Redesigning a minibinder for a putative acetyltransferase

The target is a putative acetyltransferase from Hyphomicrobiales.

Target sequence: MSFSFRPIAPSDRQLIEELVRAYYAFDGLTYDPSLHGPALDQLVKGDPAVKIWIVEADGTPAGYLILTIGFSMYYGGKDGFIDELFLKEQFRGSGGGAEIMHFADVQAKELGLAYLHLEVTETNTRARGIYERRGFAPTGHMLMSKRTAPD

Starting minibinder sequence: MIPVSDKLVLFKVKDKNGREYYYFVKLDAPNSEEGKKELKATLKNLEKFPDDPEGKEAYKLVEKLLSQ

All structures and binding outcomes here are computed predictions, untested by experiment.

What happens if the binder takes three replacements in its strands, leucine 8 to methionine, glutamate 20 to lysine and lysine 26 to methionine? The starting design cannot be placed reliably on the target, so the old residues have no assignable partners. Predicted binding is weaker. The candidate cannot be placed either, leaving no contacts to explain why. Like every candidate that falls behind, it is discarded, and the starting design remains the best design so far.

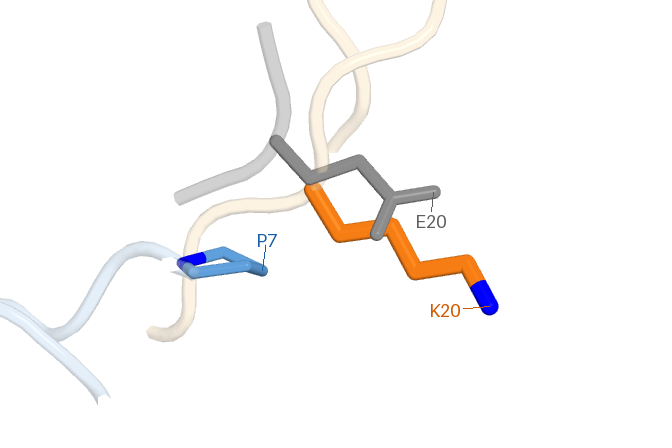
Binder glutamate 20 to lysine is shown with target Pro7, the old side chain in gray, the new in orange and the target in blue. Here and below, any dashes link polar atoms that lie close in one sampled model; the description keeps to bonds found in a majority of the models.

What about alanine 41 to glutamate and asparagine 45 to glutamine, two positions in the binder's first helix without assignable partners? Predicted binding is much stronger, and this becomes the best design so far. The binder now has a defined place: its Glu41 rests against target Ser2 and Asp58, and its Gln45 grazes target Asp58 and Gly59. The longer side chains may help the helix reach these loops, despite the like charges of Glu41 and Asp58, but neither replacement can be credited alone.

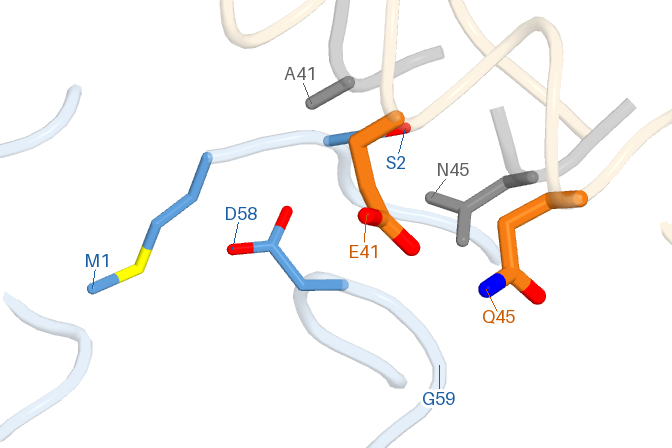
Binder alanine 41 to glutamate and asparagine 45 to glutamine are shown with target Met1, Ser2, Asp58 and Gly59.

How does the binder fare with valine 4 to isoleucine, arginine 19 to methionine and tyrosine 21 to leucine? Val4 touches target His102, while Arg19 lies near the similarly positive target Arg6 and Tyr21 leans on it. The result is weaker predicted binding. Ile4 and Leu21 keep those partners and Met19 meets target Pro7, but binder Lys26 loses its salt bridge to target Glu99 and binder Glu41 leaves target Ser2. These indirect losses may outweigh any relief from repulsion.

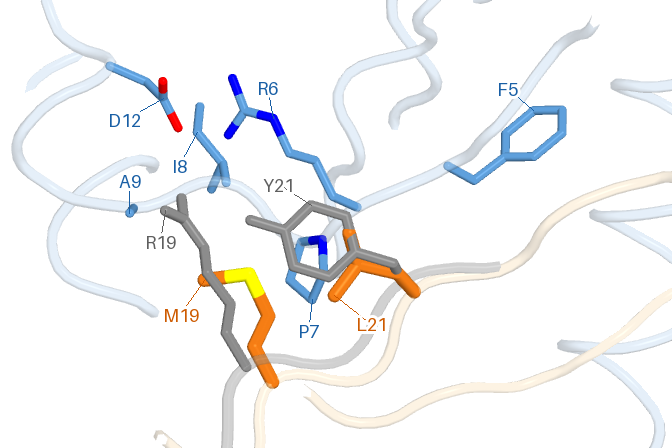
Binder arginine 19 to methionine and tyrosine 21 to leucine appear with target residues including Phe5, Arg6 and Pro7.

What does lysine 26 to isoleucine do alone, where the binder's third strand pairs a charge with target Glu99? It weakens predicted binding. The binder's placement becomes uncertain, which suggests that the salt bridge, impossible for a hydrocarbon side chain, helps position it.

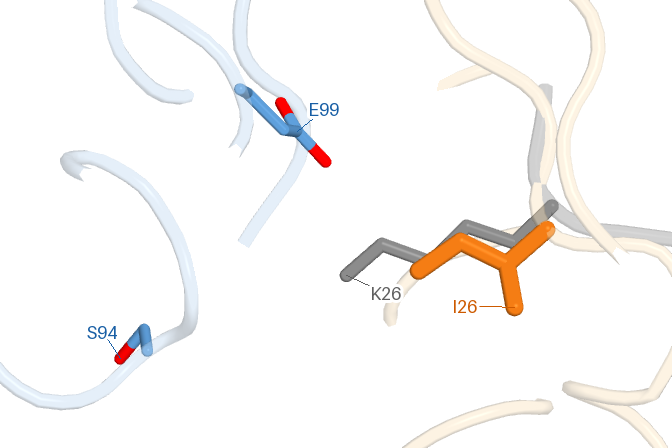
Binder lysine 26 to isoleucine appears with target Ser94 and Glu99.

What follows from tyrosine 23 to leucine and phenylalanine 24 to tyrosine in the same strand? Tyr23 lies against target Ser4, and Phe24 sits among target Phe5, Glu99, His102 and Phe103. Predicted binding is much weaker, and no dependable arrangement emerges. An added hydroxyl may suit that partly hydrophobic site poorly, or position 23 may need its ring.

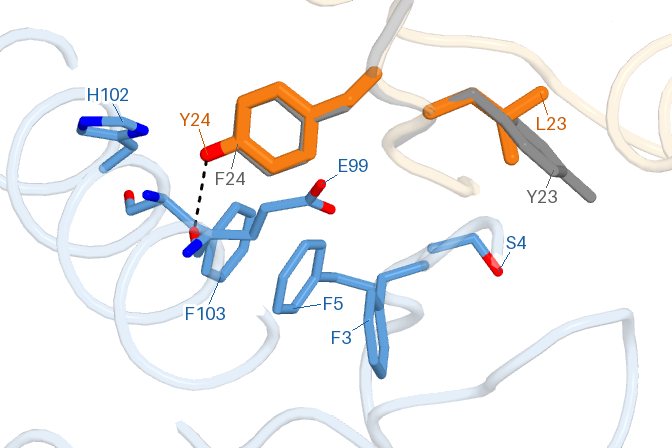
Binder tyrosine 23 to leucine and phenylalanine 24 to tyrosine are drawn with target Phe3, Ser4, Phe5, Glu99, His102 and Phe103.

And if the binder takes leucine 8 to isoleucine, tyrosine 23 to phenylalanine and phenylalanine 24 to leucine? Leu8, in the second strand, touches target His102, and the other two have the partners just described. Predicted binding is stronger, so all three carry forward. Ile8 and Phe23 keep their positions' contacts. Leu24 touches target Glu99 and His102 and forms a hydrogen bond between its backbone and that of target Phe3, while binder Leu10 reaches target Phe103. A smaller residue at 24 may let the two strands draw together, though this candidate does not isolate that effect.

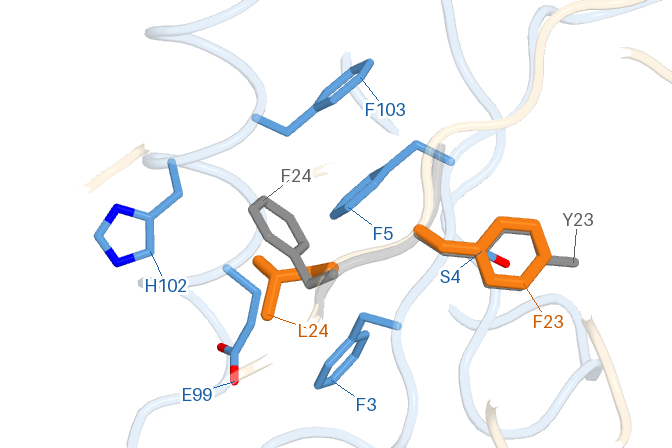
Binder tyrosine 23 to phenylalanine and phenylalanine 24 to leucine are drawn with target Phe3, Ser4, Phe5, Glu99, His102 and Phe103.

What comes of leucine 24 to alanine, which shortens the binder side chain touching target Glu99 and His102? Predicted binding becomes far weaker. The backbone bond to target Phe3 survives, but both side-chain contacts vanish and binder Glu41 slips off target Ser2. Strand pairing apparently needs support from a side chain large enough to reach the target helix.

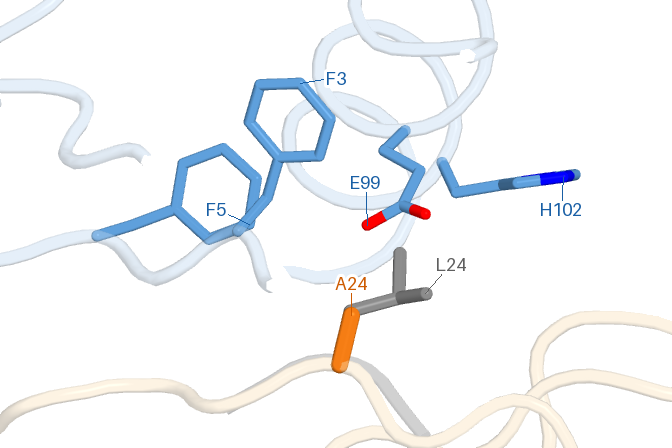
Binder leucine 24 to alanine is shown with target Phe3, Phe5, Glu99 and His102.

How do leucine 24 to methionine, glutamate 34 to leucine and threonine 42 to asparagine work together? Binder Leu24 meets target Phe3, Glu99 and His102; in the first helix, Glu34 has no lasting partner and Thr42 hydrogen bonds to target Ser2. This candidate has much weaker predicted binding. Asn42 keeps that bond and Leu34 stays uninvolved, while Met24 trades His102 for target Phe5. Flexible methionine may fit less snugly than branched leucine, although the helix replacements could also contribute.

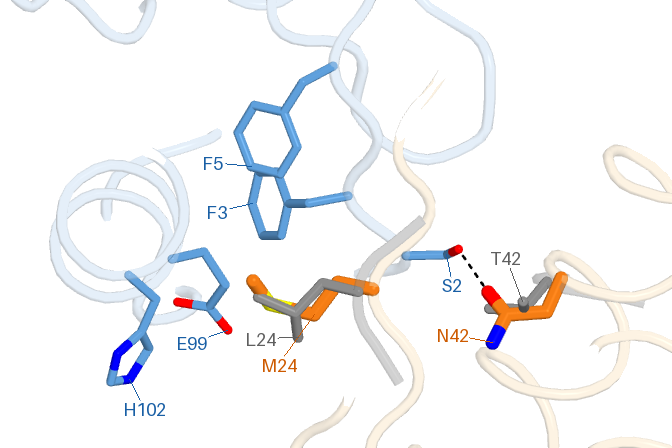
Binder leucine 24 to methionine and threonine 42 to asparagine appear with target Ser2, Phe3, Phe5, Glu99 and His102.

What is the effect of isoleucine 2 to methionine, lysine 12 to arginine and glutamate 20 to histidine? Binder Ile2 touches target Val106, Lys12 forms a salt bridge with target Glu110, and Glu20 skims target Phe5, Arg6 and Pro7. Predicted binding is weaker. All those contacts persist, and Met2 also reaches Glu110, so the contacts do not explain the decline.

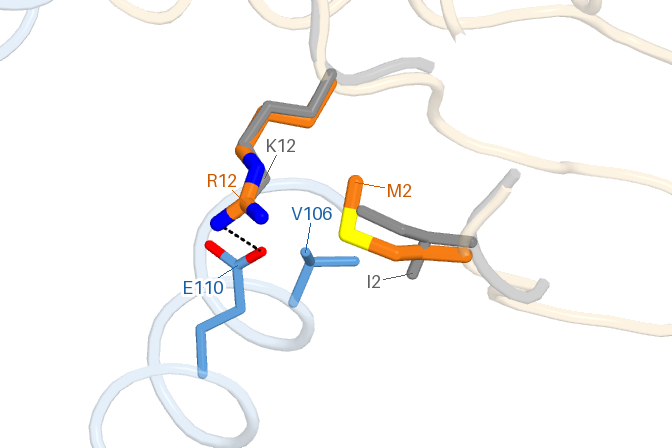
Binder isoleucine 2 to methionine and lysine 12 to arginine appear with target Val106 and Glu110.

What about leucine 61 to phenylalanine, in the binder's second helix, where the leucine has no regular contact with the target? Predicted binding comes out stronger, and Phe61 joins the best design so far. It has no regular target contact either. The larger ring might steady the binder's own fold, but the interface offers no explanation.

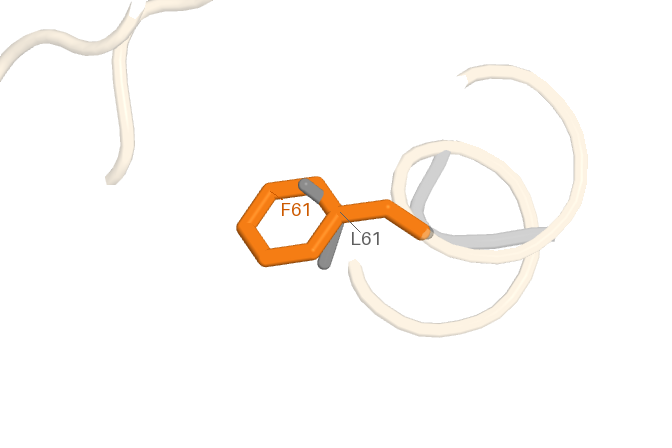
Binder leucine 61 to phenylalanine is shown with no target residue near enough to draw.

How does the binder respond to leucine 24 to arginine and glutamate 41 to glutamine? Here Leu24 pairs with the backbone of target Phe3 and touches target Glu99, while Glu41 lies against target Ser2 and Asp58. Predicted binding is far weaker. Arg24 gains a salt bridge to Glu99 and a hydrogen bond to the backbone of target Met1, and Gln41 bonds to the backbone of Asp58. However, binder Lys26 loses Glu99 and binder Ile8 loses target His102. Arginine may be displacing useful interactions to make its own.

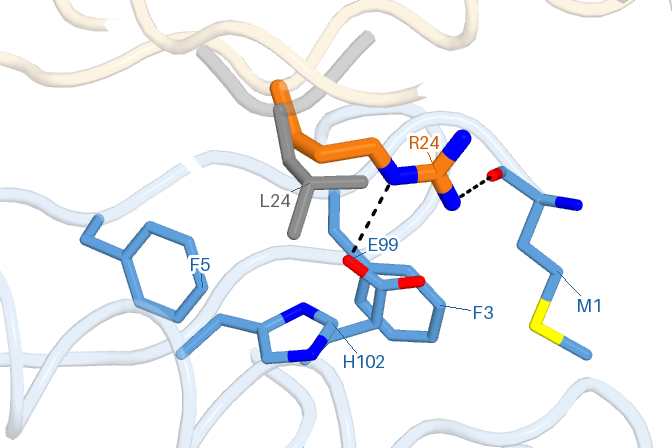
Binder leucine 24 to arginine is drawn with target Met1, Phe3, Phe5, Glu99 and His102.

What if the replacements are arginine 19 to glutamine, lysine 26 to arginine and glutamate 41 to leucine? Binder Arg19 bonds to the backbone of target Pro7 near target Arg6, Lys26 pairs with target Glu99, and Glu41 touches target Ser2 and Asp58. Together they give weaker predicted binding. Gln19 keeps the Pro7 bond, but Arg26 finds no stable partner and Leu41 retains only Asp58. The lost salt bridge is a plausible cause, and keeping the positive charge does not preserve it here.

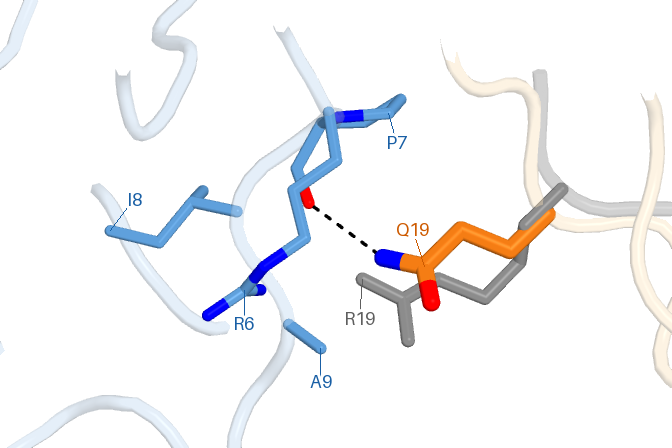
Binder arginine 19 to glutamine is shown with target Arg6, Pro7, Ile8 and Ala9.

Where do proline 3 to lysine, leucine 10 to isoleucine and aspartate 52 to serine lead? Binder Leu10 rests on target Phe103 and Val106, whereas Pro3 in the first strand and Asp52 in a loop lack consistent target partners. Predicted binding is stronger, making this the best design so far. Ile10 only brushes target His102, Phe103 and Val106, and the other two gain no partners, so contacts do not account for the gain. Removing a proline and adding an isoleucine may favor the binder's strand structure.

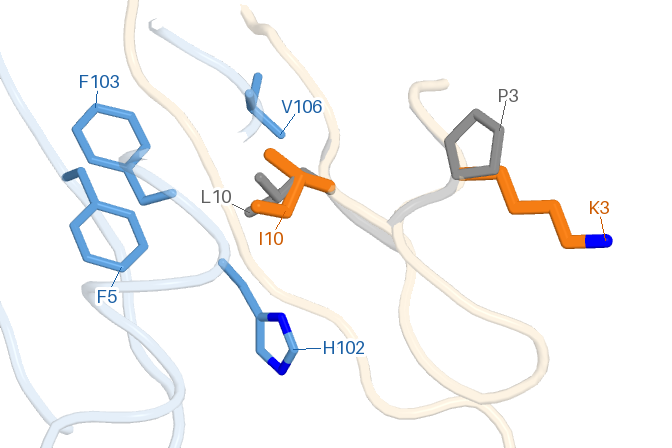
Binder proline 3 to lysine and leucine 10 to isoleucine appear with target Phe5, His102, Phe103 and Val106.

What results from isoleucine 8 to phenylalanine, phenylalanine 23 to tyrosine and glutamate 38 to lysine? Binder Ile8 touches target His102, Phe23 touches target Ser4, and Glu38 in the first helix lies against target Met1 and bonds to its backbone. Predicted binding is much weaker, and the binder no longer settles in a reliable position. Reversing a charge beside the target's amino terminus could be unfavorable, as could the added bulk at 8, but the effects cannot be separated.

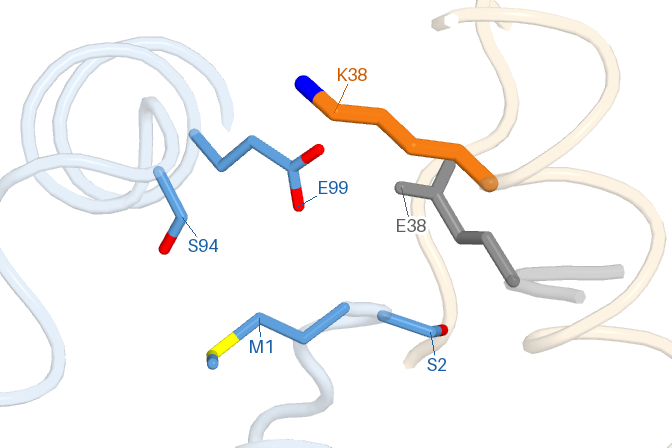
Binder glutamate 38 to lysine is drawn with target Met1, Ser2, Ser94 and Glu99.

How about isoleucine 8 to serine, lysine 12 to glutamate and glutamate 20 to isoleucine? Binder Ile8 meets target His102, while target Glu110 pairs with binder Lys12 and lies near the negative binder Glu20. The candidate shows far weaker predicted binding. Ser8 loses His102, Glu12 puts a like charge beside Glu110, and Ile20 only grazes the target. Binder Tyr22 also stops resting against Glu110, although binder Ile10 gains target Phe103. Turning attraction into repulsion probably adds to the cost of lost packing.

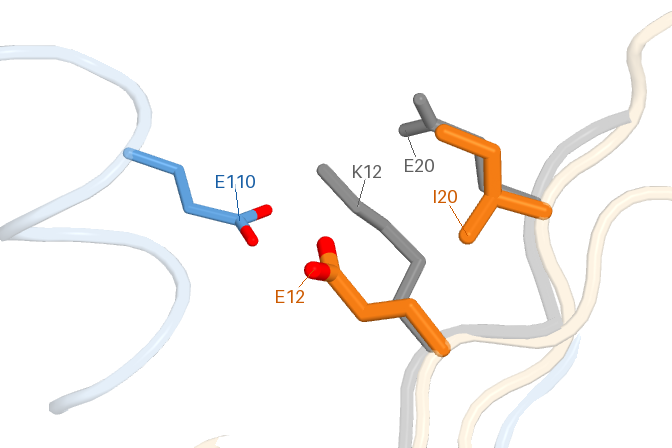
Binder lysine 12 to glutamate and glutamate 20 to isoleucine are shown with target Glu110.

What does leucine 24 to phenylalanine do, restoring the binder's original residue where leucine meets target Phe3, Glu99 and His102? It makes predicted binding much weaker. Phe24 keeps those contacts and adds target Phe5 and Phe103, yet binder Ile8 loses His102. The ring may crowd the interface despite touching more of it. This single replacement suggests that Leu24 contributes to the earlier gain.

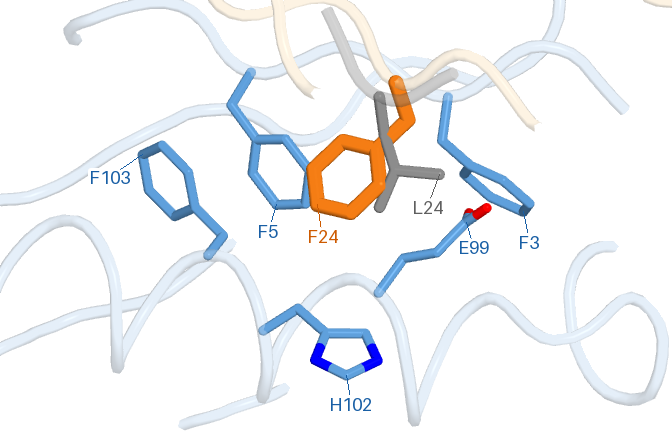
Binder leucine 24 to phenylalanine appears with target Phe3, Phe5, Glu99, His102 and Phe103.

And lysine 12 to tyrosine, at the binder's salt bridge to target Glu110? Predicted binding is far weaker. Tyr12 holds no target partner, and binder Arg19 loses its hydrogen bond and packing with target Pro7. Binder Glu20 no longer sits near Glu110, but that does not compensate. The lysine's charge pair likely helps anchor this side of the sheet.

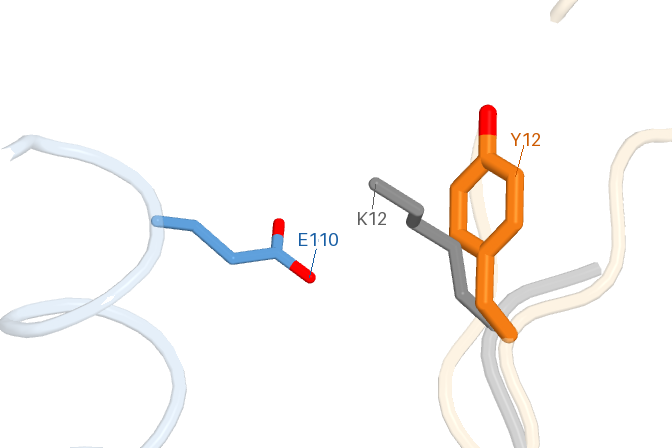
Binder lysine 12 to tyrosine is drawn with target Glu110.

What happens with phenylalanine 23 to leucine, lysine 26 to proline and glutamate 41 to glutamine? Binder Phe23 touches target Ser4, Lys26 pairs with target Glu99, and Glu41 meets target Ser2 and Asp58. Much weaker predicted binding follows. Leu23 keeps Ser4 and binder Leu24 gains target Phe5, but Pro26 has no lasting partner and Gln41 loses Ser2. Proline removes the charge and may distort the strand, though the other replacements could share the blame.

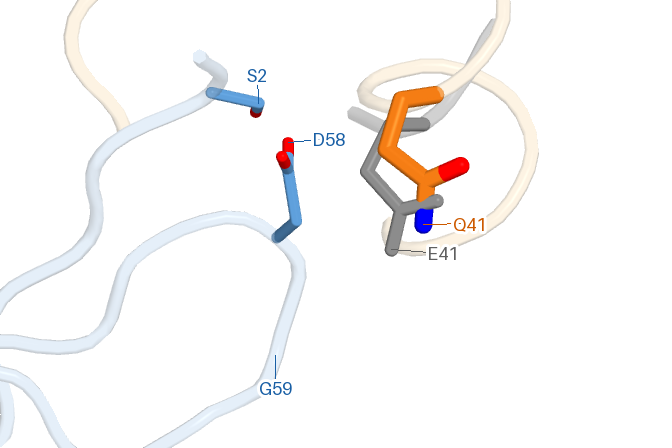
Binder glutamate 41 to glutamine is shown with target Ser2, Asp58 and Gly59.

The best design overall is the candidate that introduces binder Lys3, Ile10 and Ser52, inheriting Ile8, Phe23, Leu24, Glu41, Gln45 and Phe61. Its predicted binding is much stronger than the starting design's, and its interface is modelled with confidence.

Final minibinder sequence: MIKVSDKIVIFKVKDKNGREYYFLVKLDAPNSEEGKKELKETLKQLEKFPDSPEGKEAYKFVEKLLSQ

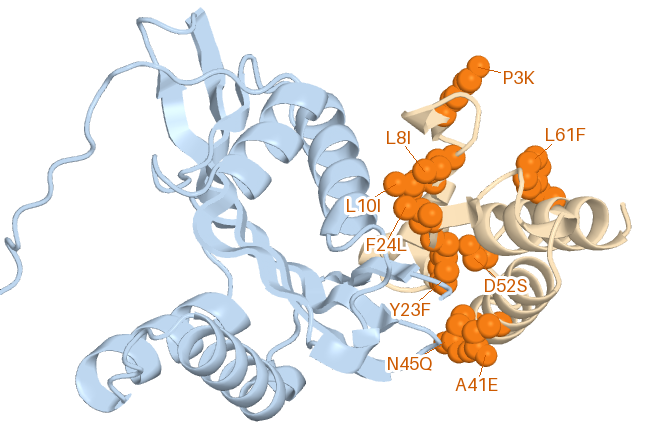
The whole final complex shows the target in pale blue and the binder in pale orange, with side chains that differ from the start as orange spheres.

The predictions favor a binder that pairs a strand with the target's first strand, through backbone hydrogen bonds from binder Tyr22 to target Phe5 and from binder Leu24 to target Phe3. At position 24 they favor a medium, branched hydrophobic side chain. Tyr22, never varied, also rests against target Phe5 and Phe103 and hydrogen bonds to target Gln107 and Glu110. Nearby, the aromatic binder residues Tyr21 and Phe23 cover target Arg6 and Ser4, and binder Arg19 holds target Pro7.

Along the target helix, the favored pattern is aliphatic packing flanked by lysines: binder Ile2 on target Val106, binder Val4 and Ile8 on target His102, and binder Lys12 and Lys26 paired with target Glu110 and Glu99. The binder's first helix supplies polar Glu38, Glu41, Thr42 and Gln45 to the target loops at Met1, Ser2, Asp58 and Gly59.

The predictions argue most directly against alanine or phenylalanine at binder position 24 and against giving up either lysine salt bridge. Methionine, arginine or tyrosine at 24, serine or phenylalanine at 8, and lysine at 38 also look unfavorable, though each appears only alongside other replacements. Extra contacts are no guarantee of stronger predicted binding, especially when they displace existing ones.